# Mutating a minibinder against an OmpA family protein

The target was an OmpA family protein from Litorimonas, possibly a single domain of it.

Target sequence: MRHVLTATAALSLALGLSACATMKDKMGMDGTEACAAQTYAVFFDTGSADFDESASGVLDNIATAYQGCDLAQLEILGYADSVGTSDANLELSDNRAEAVLNALEERNVMATRVRIVPMGDRTAPTDGESNPFERRAVVRLNSDF

Starting binder sequence: MEEIEKIEMLTYRVGKTPNGEYEYRYVISYKTKNETVRFPIYVPEENLTIEEILEKMKKNGIIDEEEFLKLIEAAKKLQ

Structure prediction before any mutation:
Amino acid sequence: MRHVLTATAALSLALGLSACATMKDKMGMDGTEACAAQTYAVFFDTGSADFDESASGVLDNIATAYQGCDLAQLEILGYADSVGTSDANLELSDNRAEAVLNALEERNVMATRVRIVPMGDRTAPTDGESNPFERRAVVRLNSDF
Amino acid sequence: MEEIEKIEMLTYRVGKTPNGEYEYRYVISYKTKNETVRFPIYVPEENLTIEEILEKMKKNGIIDEEEFLKLIEAAKKLQ
């Protein structure tokens, strides 16, 4: 009867699942731990989809929050300030959201559903002034759409 | 709900996990006026069609029947 513990481990292996993250029991055994709903901001350099110096730390924090949980939904909203045309800012905000998605995938953050929302400059003042707080993407884990 | 204006599938070959269980990444992407929605799907099979991936998504509960019908219709109409 000393093999009861072995049967528990065998049950985990009997599911036979493995993940790109190499954690089998996290893939198939753990239907009870959805990732907590959380929101992050990732910032960019002016006029580009290049991350600023703070971004890697935030992306690392997201990857840590993801570890060991099921991420059903990932929402990324891209933003731009009012410098430039609205069409260019829509494209820039889309590129920023894409950059965040790519960076999360490099960190093995894998979501079942990803929603990209390019906001352009529609939340920025129209005075044409540079605003660092508008050069961002907002990342929402397991939020309702 | 919102009208789907574009739908596409991109396919990537992915490195295997240590156990070799994922080989290909399929990304179903659809765009409406206000958003893009993506479904990254990892499977070992190469050369699957968008319809085959949508069927797998429904079977595995990633999309429900209503979403499936909308996406399959968009795939037939817009590709």
């Amino acid at each position: 009867m000393r093999h009861v513990l072995t049967a528990t481990a065998a049950l985990s292996l009997a599911l036979g699942l493995s993940a790109c993250a190499t954690m089998k029991d996290k893939m198939g055994m753990d239907g009870t731990e959805a990732c907590a709903a959380q929101t992050y901001a990732v910032f960019f350099d002016t006029g580009s989809a290049d991350f600023d110096e703070s971004a890697s730390g935030v992306l690392d924090n997201i990857a840590t929050a993801y570890q060991g949980c099921d991420l059903a939904q990932l929402e990324i909203l891209g933003y731009a300030d009012s410098v430039g045309t609205s069409d260019a800012n829509l494209e820039l905000s889309d590129n920023r959201a894409e950059a965040v998605l790519n960076a999360l995938e490099e960190r093995n953050v894998m979501a079942t559903r990803v929603r990209i929302v390019p906001m352009g400059d529609r939340t920025a003042p129209t005075d044409g002034e540079s605003n660092p707080f508008e050069r961002r993407a907002v990342v929402r884990l397991n939020s309702d759409f | 709900m919102e009208e789907i204006e574009k739908i596409e599938m991109l396919t990537y070959r992915v490195g295997k996990t240590p156990n070799g269980e994922y080989e290909y990444r399929y990304v179903i992407s659809y765009k409406t006026k206000n958003e893009t929605v993506r479904f990254p799907i990892y499977v070992p099979e190469e050369n699957l069609t968008i319809e085959e991936i949508l069927e797998k998504m429904k079977k595995n509960g990633i999309i429900d029947e209503e979403e499936f019908l909308k996406l399959i219709e968009a795939a037939k109409k817009l590709q």

Every structure and binding effect described here was computed rather than measured.

## Trial 1

The mutation was E to L at position 67, in the binder's second helix. The baseline, here the starting design, had no reliable placement on the target, so the glutamate's partners were unknown. Compared with that baseline, leucine was predicted to reduce affinity. Trading charge for hydrocarbon left the placement uncertain, and no contact explained the loss.

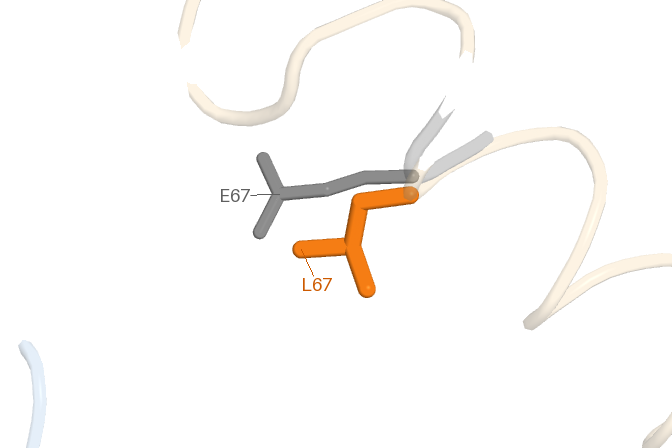
E to L at position 67, with the old side chain gray and the new orange; target residues, blue when drawn, are too distant to appear. Here and below, any dashes link polar atoms that lie close in one sampled model; the discussion ignores those that don't recur across predictions.

## Trial 2

I to K at position 62 put a positive charge in place of a hydrophobic binder loop residue with no known partner. With lysine swapped in, the design ended up a weaker predicted binder. It could not be docked reliably, so the cause remained open.

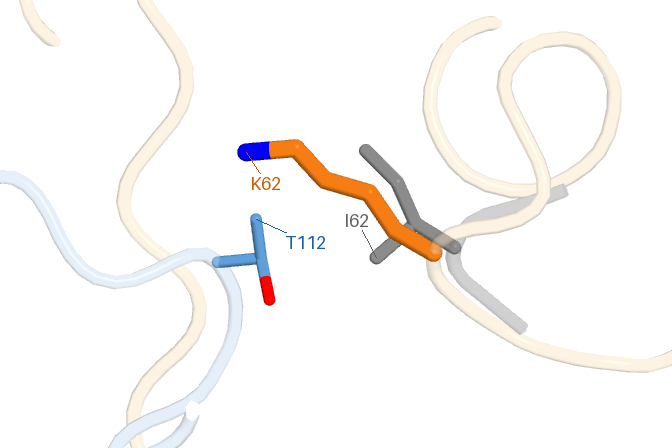
I to K at position 62, with target T112.

## Trial 3

The binder's third strand received T to I at position 36 and R to F at position 38, replacing polar residues whose contacts were unknown. Predicted binding went down. The more hydrophobic strand found no definite site on the target.

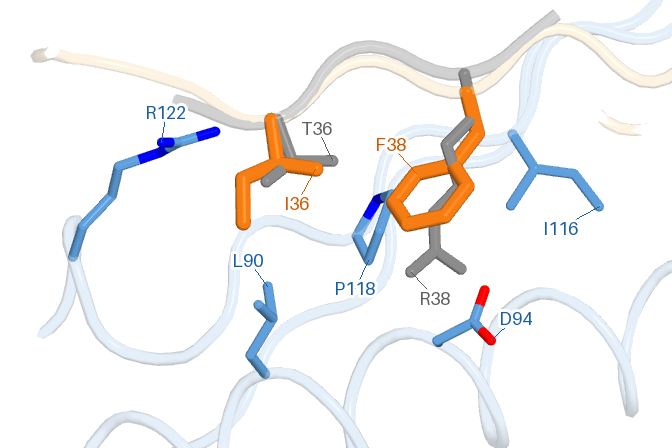
T to I at position 36 and R to F at position 38, with target L90, D94, I116, P118 and R122.

## Trial 4

Y to N at position 22 exchanged an aromatic ring with no assigned contacts for a small amide in a binder loop. Its effect was to keep predicted affinity about the same. The binding geometry stayed unresolved, and the mutation was not retained.

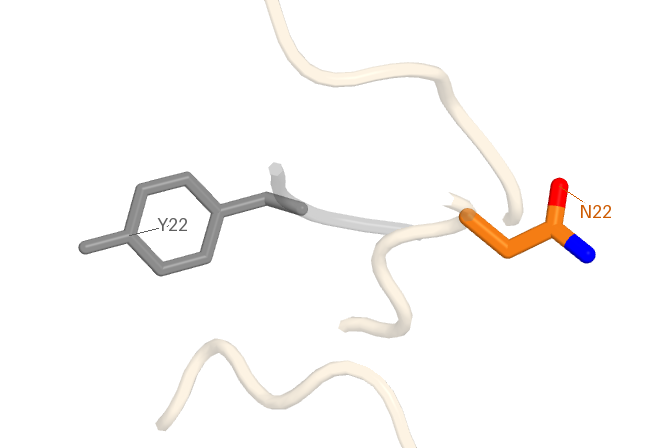
Y to N at position 22, with no target residue nearby.

## Trial 5

R to A at position 25 removed a charge from the binder's second strand, and V to T at position 37 added a hydroxyl to its third. Neither original residue had established partners. The pair was predicted to reduce affinity relative to the baseline, with no dependable complex to show why.

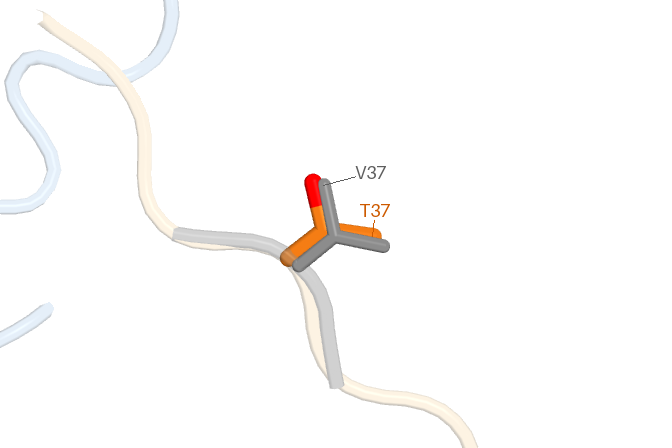
V to T at position 37, with no target residue in range.

## Trial 6

Y to W at position 42 enlarged a ring on the third strand, while E to K at position 67 reversed a charge on the second helix. Prior contacts at both sites were unknown. With these swapped in, the binder ended up weaker in the prediction and still lacked a settled position.

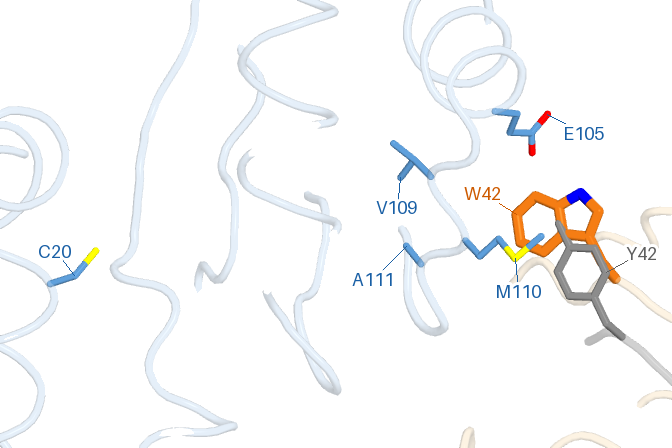
Y to W at position 42, with target C20, E105, V109, M110 and A111.

## Trial 7

This trial combined E to P at position 21 and E to R at position 35 in loops, P to D at position 40 in the third strand, and E to R at position 67 in the second helix. None had assignable contacts beforehand. Computed binding fell. Docking remained uncertain, and no single mutation could be blamed.

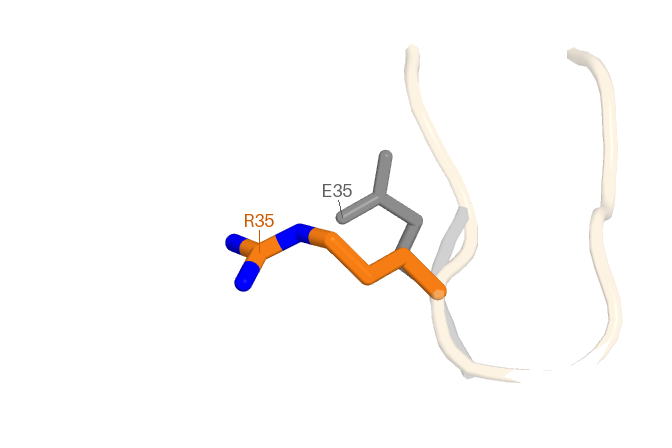
E to R at position 35, with no target residue close enough to draw.

## Trial 8

E to L at position 35 and F to W at position 39 removed a loop charge and enlarged a third-strand ring, both without known partners. Together they lowered predicted affinity. No trustworthy interface emerged to explain the decline.

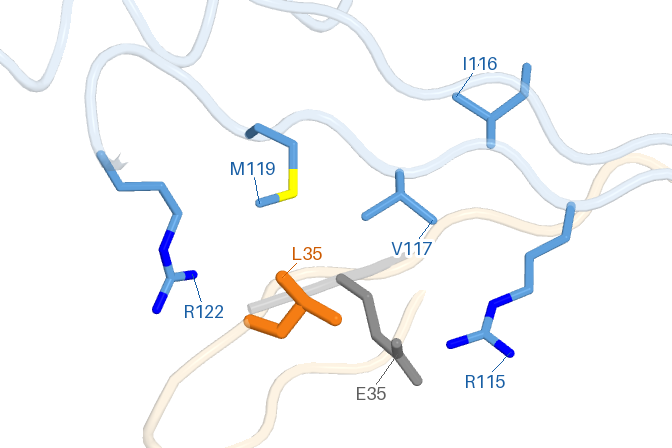
E to L at position 35, with target R115, I116, V117, M119 and R122.

## Trial 9

The binder's loops received T to L at position 17, E to N at position 21 and E to D at position 35, and its third strand T to V at position 36. Their earlier contacts were undefined. Against the baseline, the set was predicted to reduce affinity, and the placement stayed too doubtful to interpret.

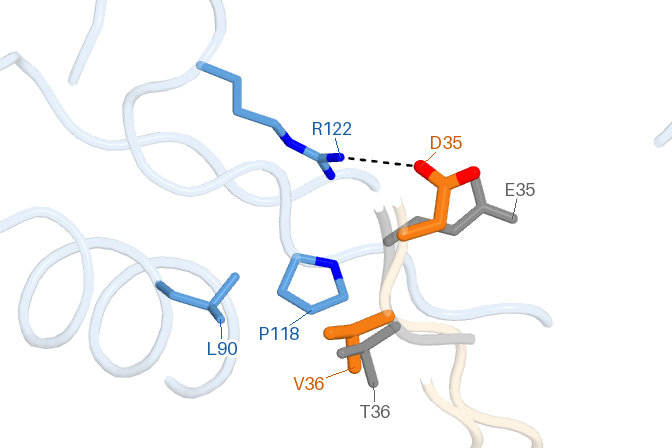
E to D at position 35 and T to V at position 36, with target L90, P118 and R122.

## Trial 10

R to H at position 38 and P to V at position 40 replaced third-strand residues with no established contacts. The design ended up a weaker binder in the model. Valine generally suits a strand better than proline, yet this pair produced no convincing complex.

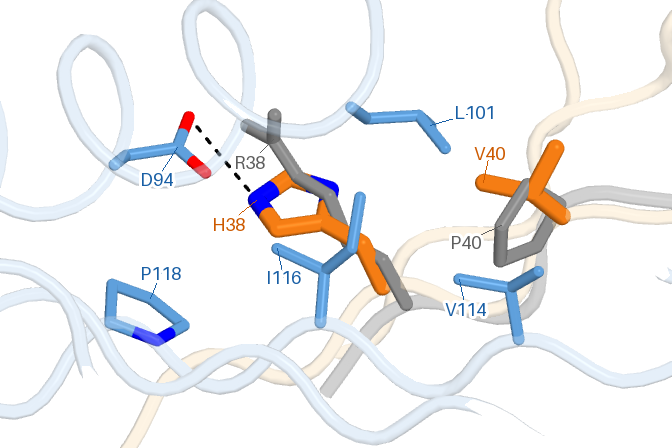
R to H at position 38 and P to V at position 40, with target D94, L101, V114, I116 and P118.

## Trial 11

E to Y at position 67 replaced the helical glutamate, its partners still unknown, with a neutral aromatic residue. Predicted binding went down, and the geometry remained unsettled. Since leucine had also fared worse, the acidic side chain plausibly mattered here.

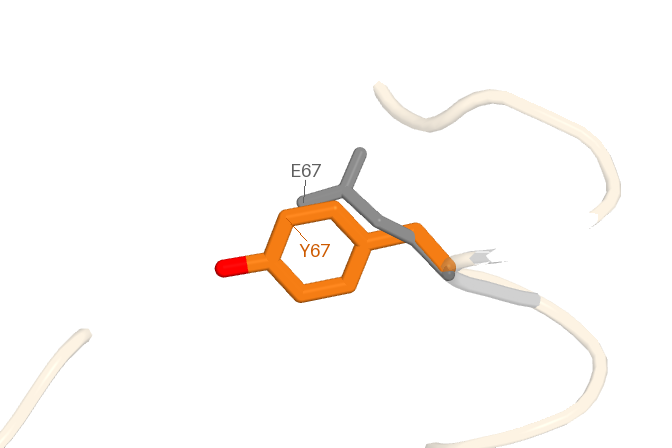
E to Y at position 67, with no target residue in view.

## Trial 12

The mutations were L to R at position 10 in the first strand, E to L at position 23 in a loop, and V to L at position 37 and R to I at position 38 in the third strand. None of the old residues had known partners. The combination raised predicted affinity greatly and became the baseline.

The binder now had a credible placement. Its I38 formed a backbone hydrogen bond with target V114 and packed against that residue, while its L37 rested on target R115. Binder R10 and L23 made no consistent target contact.

This suggested pairing between binder and target strands. Isoleucine favors an extended backbone and suits a valine neighbor, and removing binder R38 may have eased repulsion near target R113 and R115. However, no mutation was isolated, and phenylalanine or histidine at position 38 had not sufficed in other combinations.

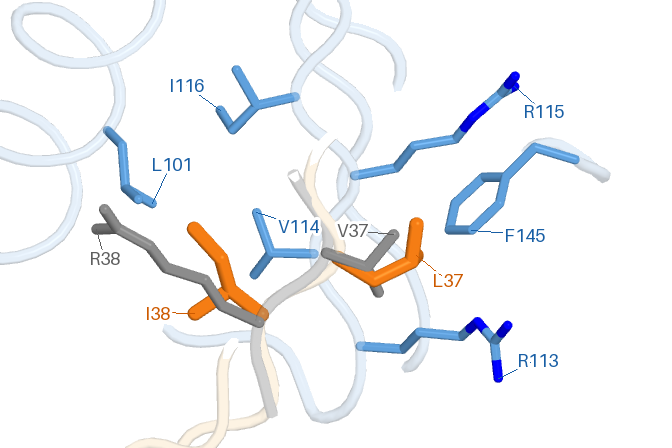
V to L at position 37 and R to I at position 38, with target L101, R113, V114, R115, I116 and F145.

## Trial 13

E to D at position 35 shortened a binder loop residue that lay against target R115 and formed a salt bridge with it. Compared with the baseline, aspartate was predicted to enhance affinity, and it was carried forward.

Binder D35 kept both interactions, while the binder shifted and its L37 gained contact with target F145. Holding the same charge on a shorter tether may have allowed a better fit. The benefit probably depended on context, since this mutation had been part of the unfavorable set in trial 9.

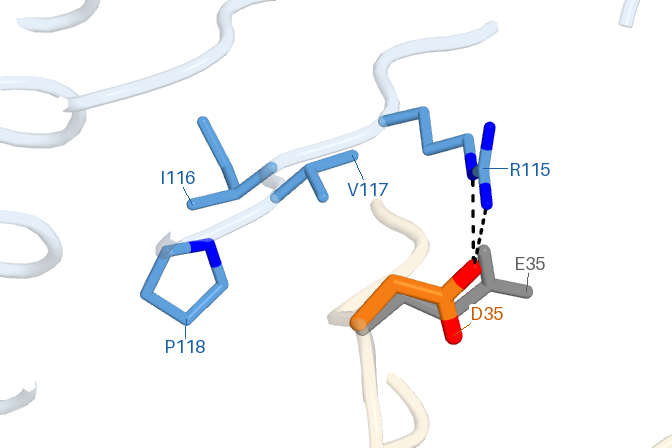
E to D at position 35, with target R115, I116, V117 and P118.

## Trial 14

L to P at position 23 changed a loop residue without lasting target contact, and P to S at position 40 changed a third-strand residue that only grazed target A111 and T112. With both swapped in, the design ended up a stronger predicted binder and became the baseline.

Binder P23 likewise had no steady partner, but S40 formed a backbone hydrogen bond with target T112. Serine has the backbone NH that proline lacks, so it plausibly extended the strand pairing. Aspartate and valine had also supplied that NH in trials 7 and 10, but amid other mutations and with no established pairing to extend. A contribution from position 23 could not be excluded.

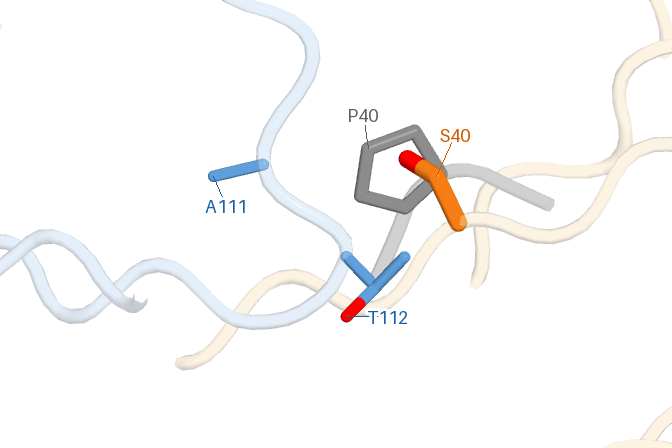
P to S at position 40, with target A111 and T112.

## Trial 15

F to A at position 39 removed a third-strand ring that lay against target R113, and E to K at position 67 reversed the helical charge that formed a salt bridge with the same arginine. Predicted binding dropped sharply, and the baseline was kept.

The variant could no longer be placed reliably. Alanine probably left the arginine without a packing surface, while lysine may have turned attraction into repulsion. Their shares could not be separated, although every variant that replaced binder E67 had fared worse.

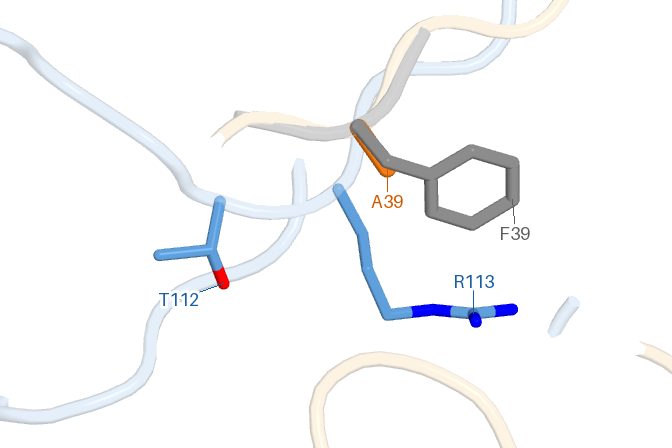
F to A at position 39, with target T112 and R113.

## Trial 16

N to T at position 34 altered a binder loop residue that only brushed target I116, V117 and P118. The mutation lowered predicted affinity and was set aside. Threonine made the same marginal contacts, which therefore did not explain the loss.

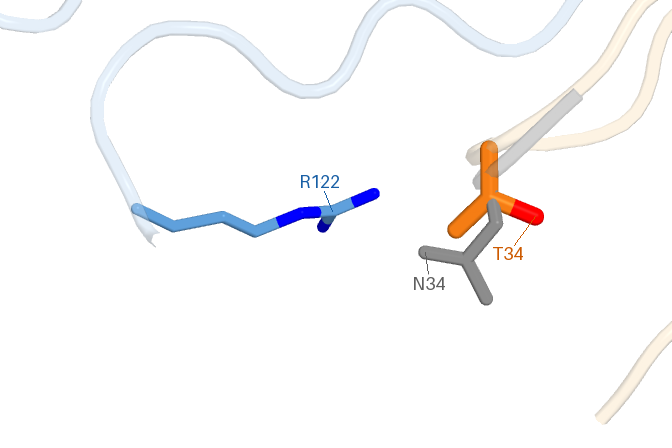
N to T at position 34, with target R122.

## Trial 17

Y to F at position 30 removed a hydroxyl from a second-strand residue with no persistent target contact. It came with N to T at position 34, where asparagine lightly touched target I116, V117 and P118. Compared with the baseline, the pair was predicted to enhance affinity, and both were retained.

Contacts at both positions were unchanged. Because threonine alone had been unfavorable, the gain pointed to binder F30, at least alongside T34. Phenylalanine may have improved packing within the binder, but it was never tried alone.

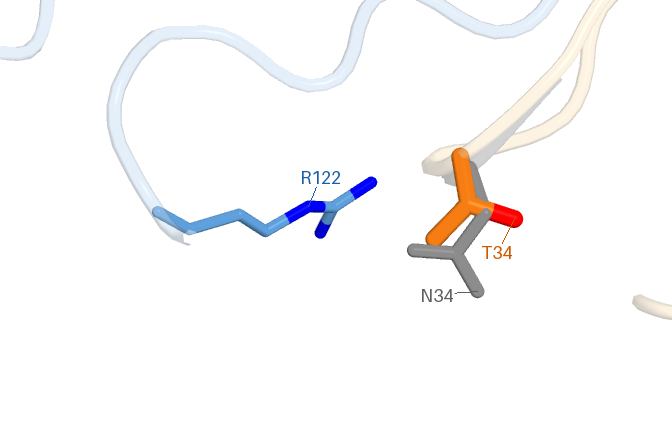
N to T at position 34, shown beside target R122.

## The final design

The best design overall came from trial 17 and also inherited mutations from trials 12, 13 and 14. It was predicted to bind far better than the start, through a confidently modelled interface.

Final binder sequence: MEEIEKIEMRTYRVGKTPNGEYPYRYVISFKTKTDTLIFSIYVPEENLTIEEILEKMKKNGIIDEEEFLKLIEAAKKLQ

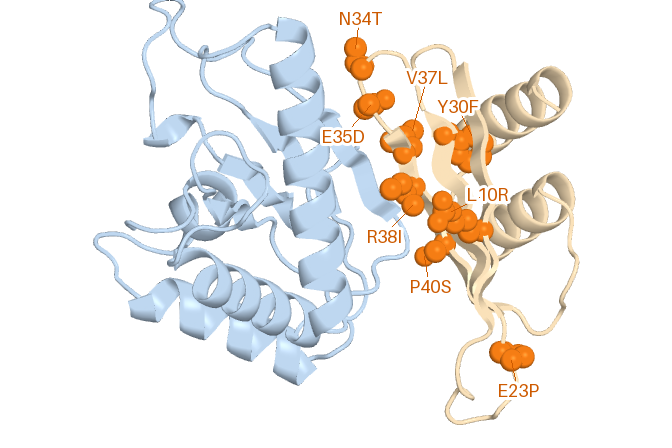
The whole final complex, with the target pale blue, the binder pale orange and side chains that differ from the start as orange spheres.

## What the target wanted from a binder

The predictions favored a binder strand paired with the target segment from T112 to I116. Binder T36, I38 and S40 made backbone hydrogen bonds with target I116, V114 and T112, respectively, and binder S40 also bonded to the backbone of target A111. The favored combinations had a branched hydrophobic residue at position 38 and a small polar one in place of proline at 40.

They also favored giving target R113 and R115 both an acid and a packing surface. Binder D35, preferred to the longer glutamate, and aliphatic L37 served target R115, with the leucine also reaching target F145. Acidic E67 and aromatic F39 of the binder served target R113. Hydrophobic binder I62 packed against target T112 and hydrogen-bonded through its backbone to target R113, while positively charged binder R25 formed a salt bridge with target E105.

The predictions disfavored lysine at binder position 62 and loss of the acid at 67, above all when charge reversal came with removal of the ring at 39. Away from the interface they favored phenylalanine at position 30, and accepted threonine at 34 only in its company.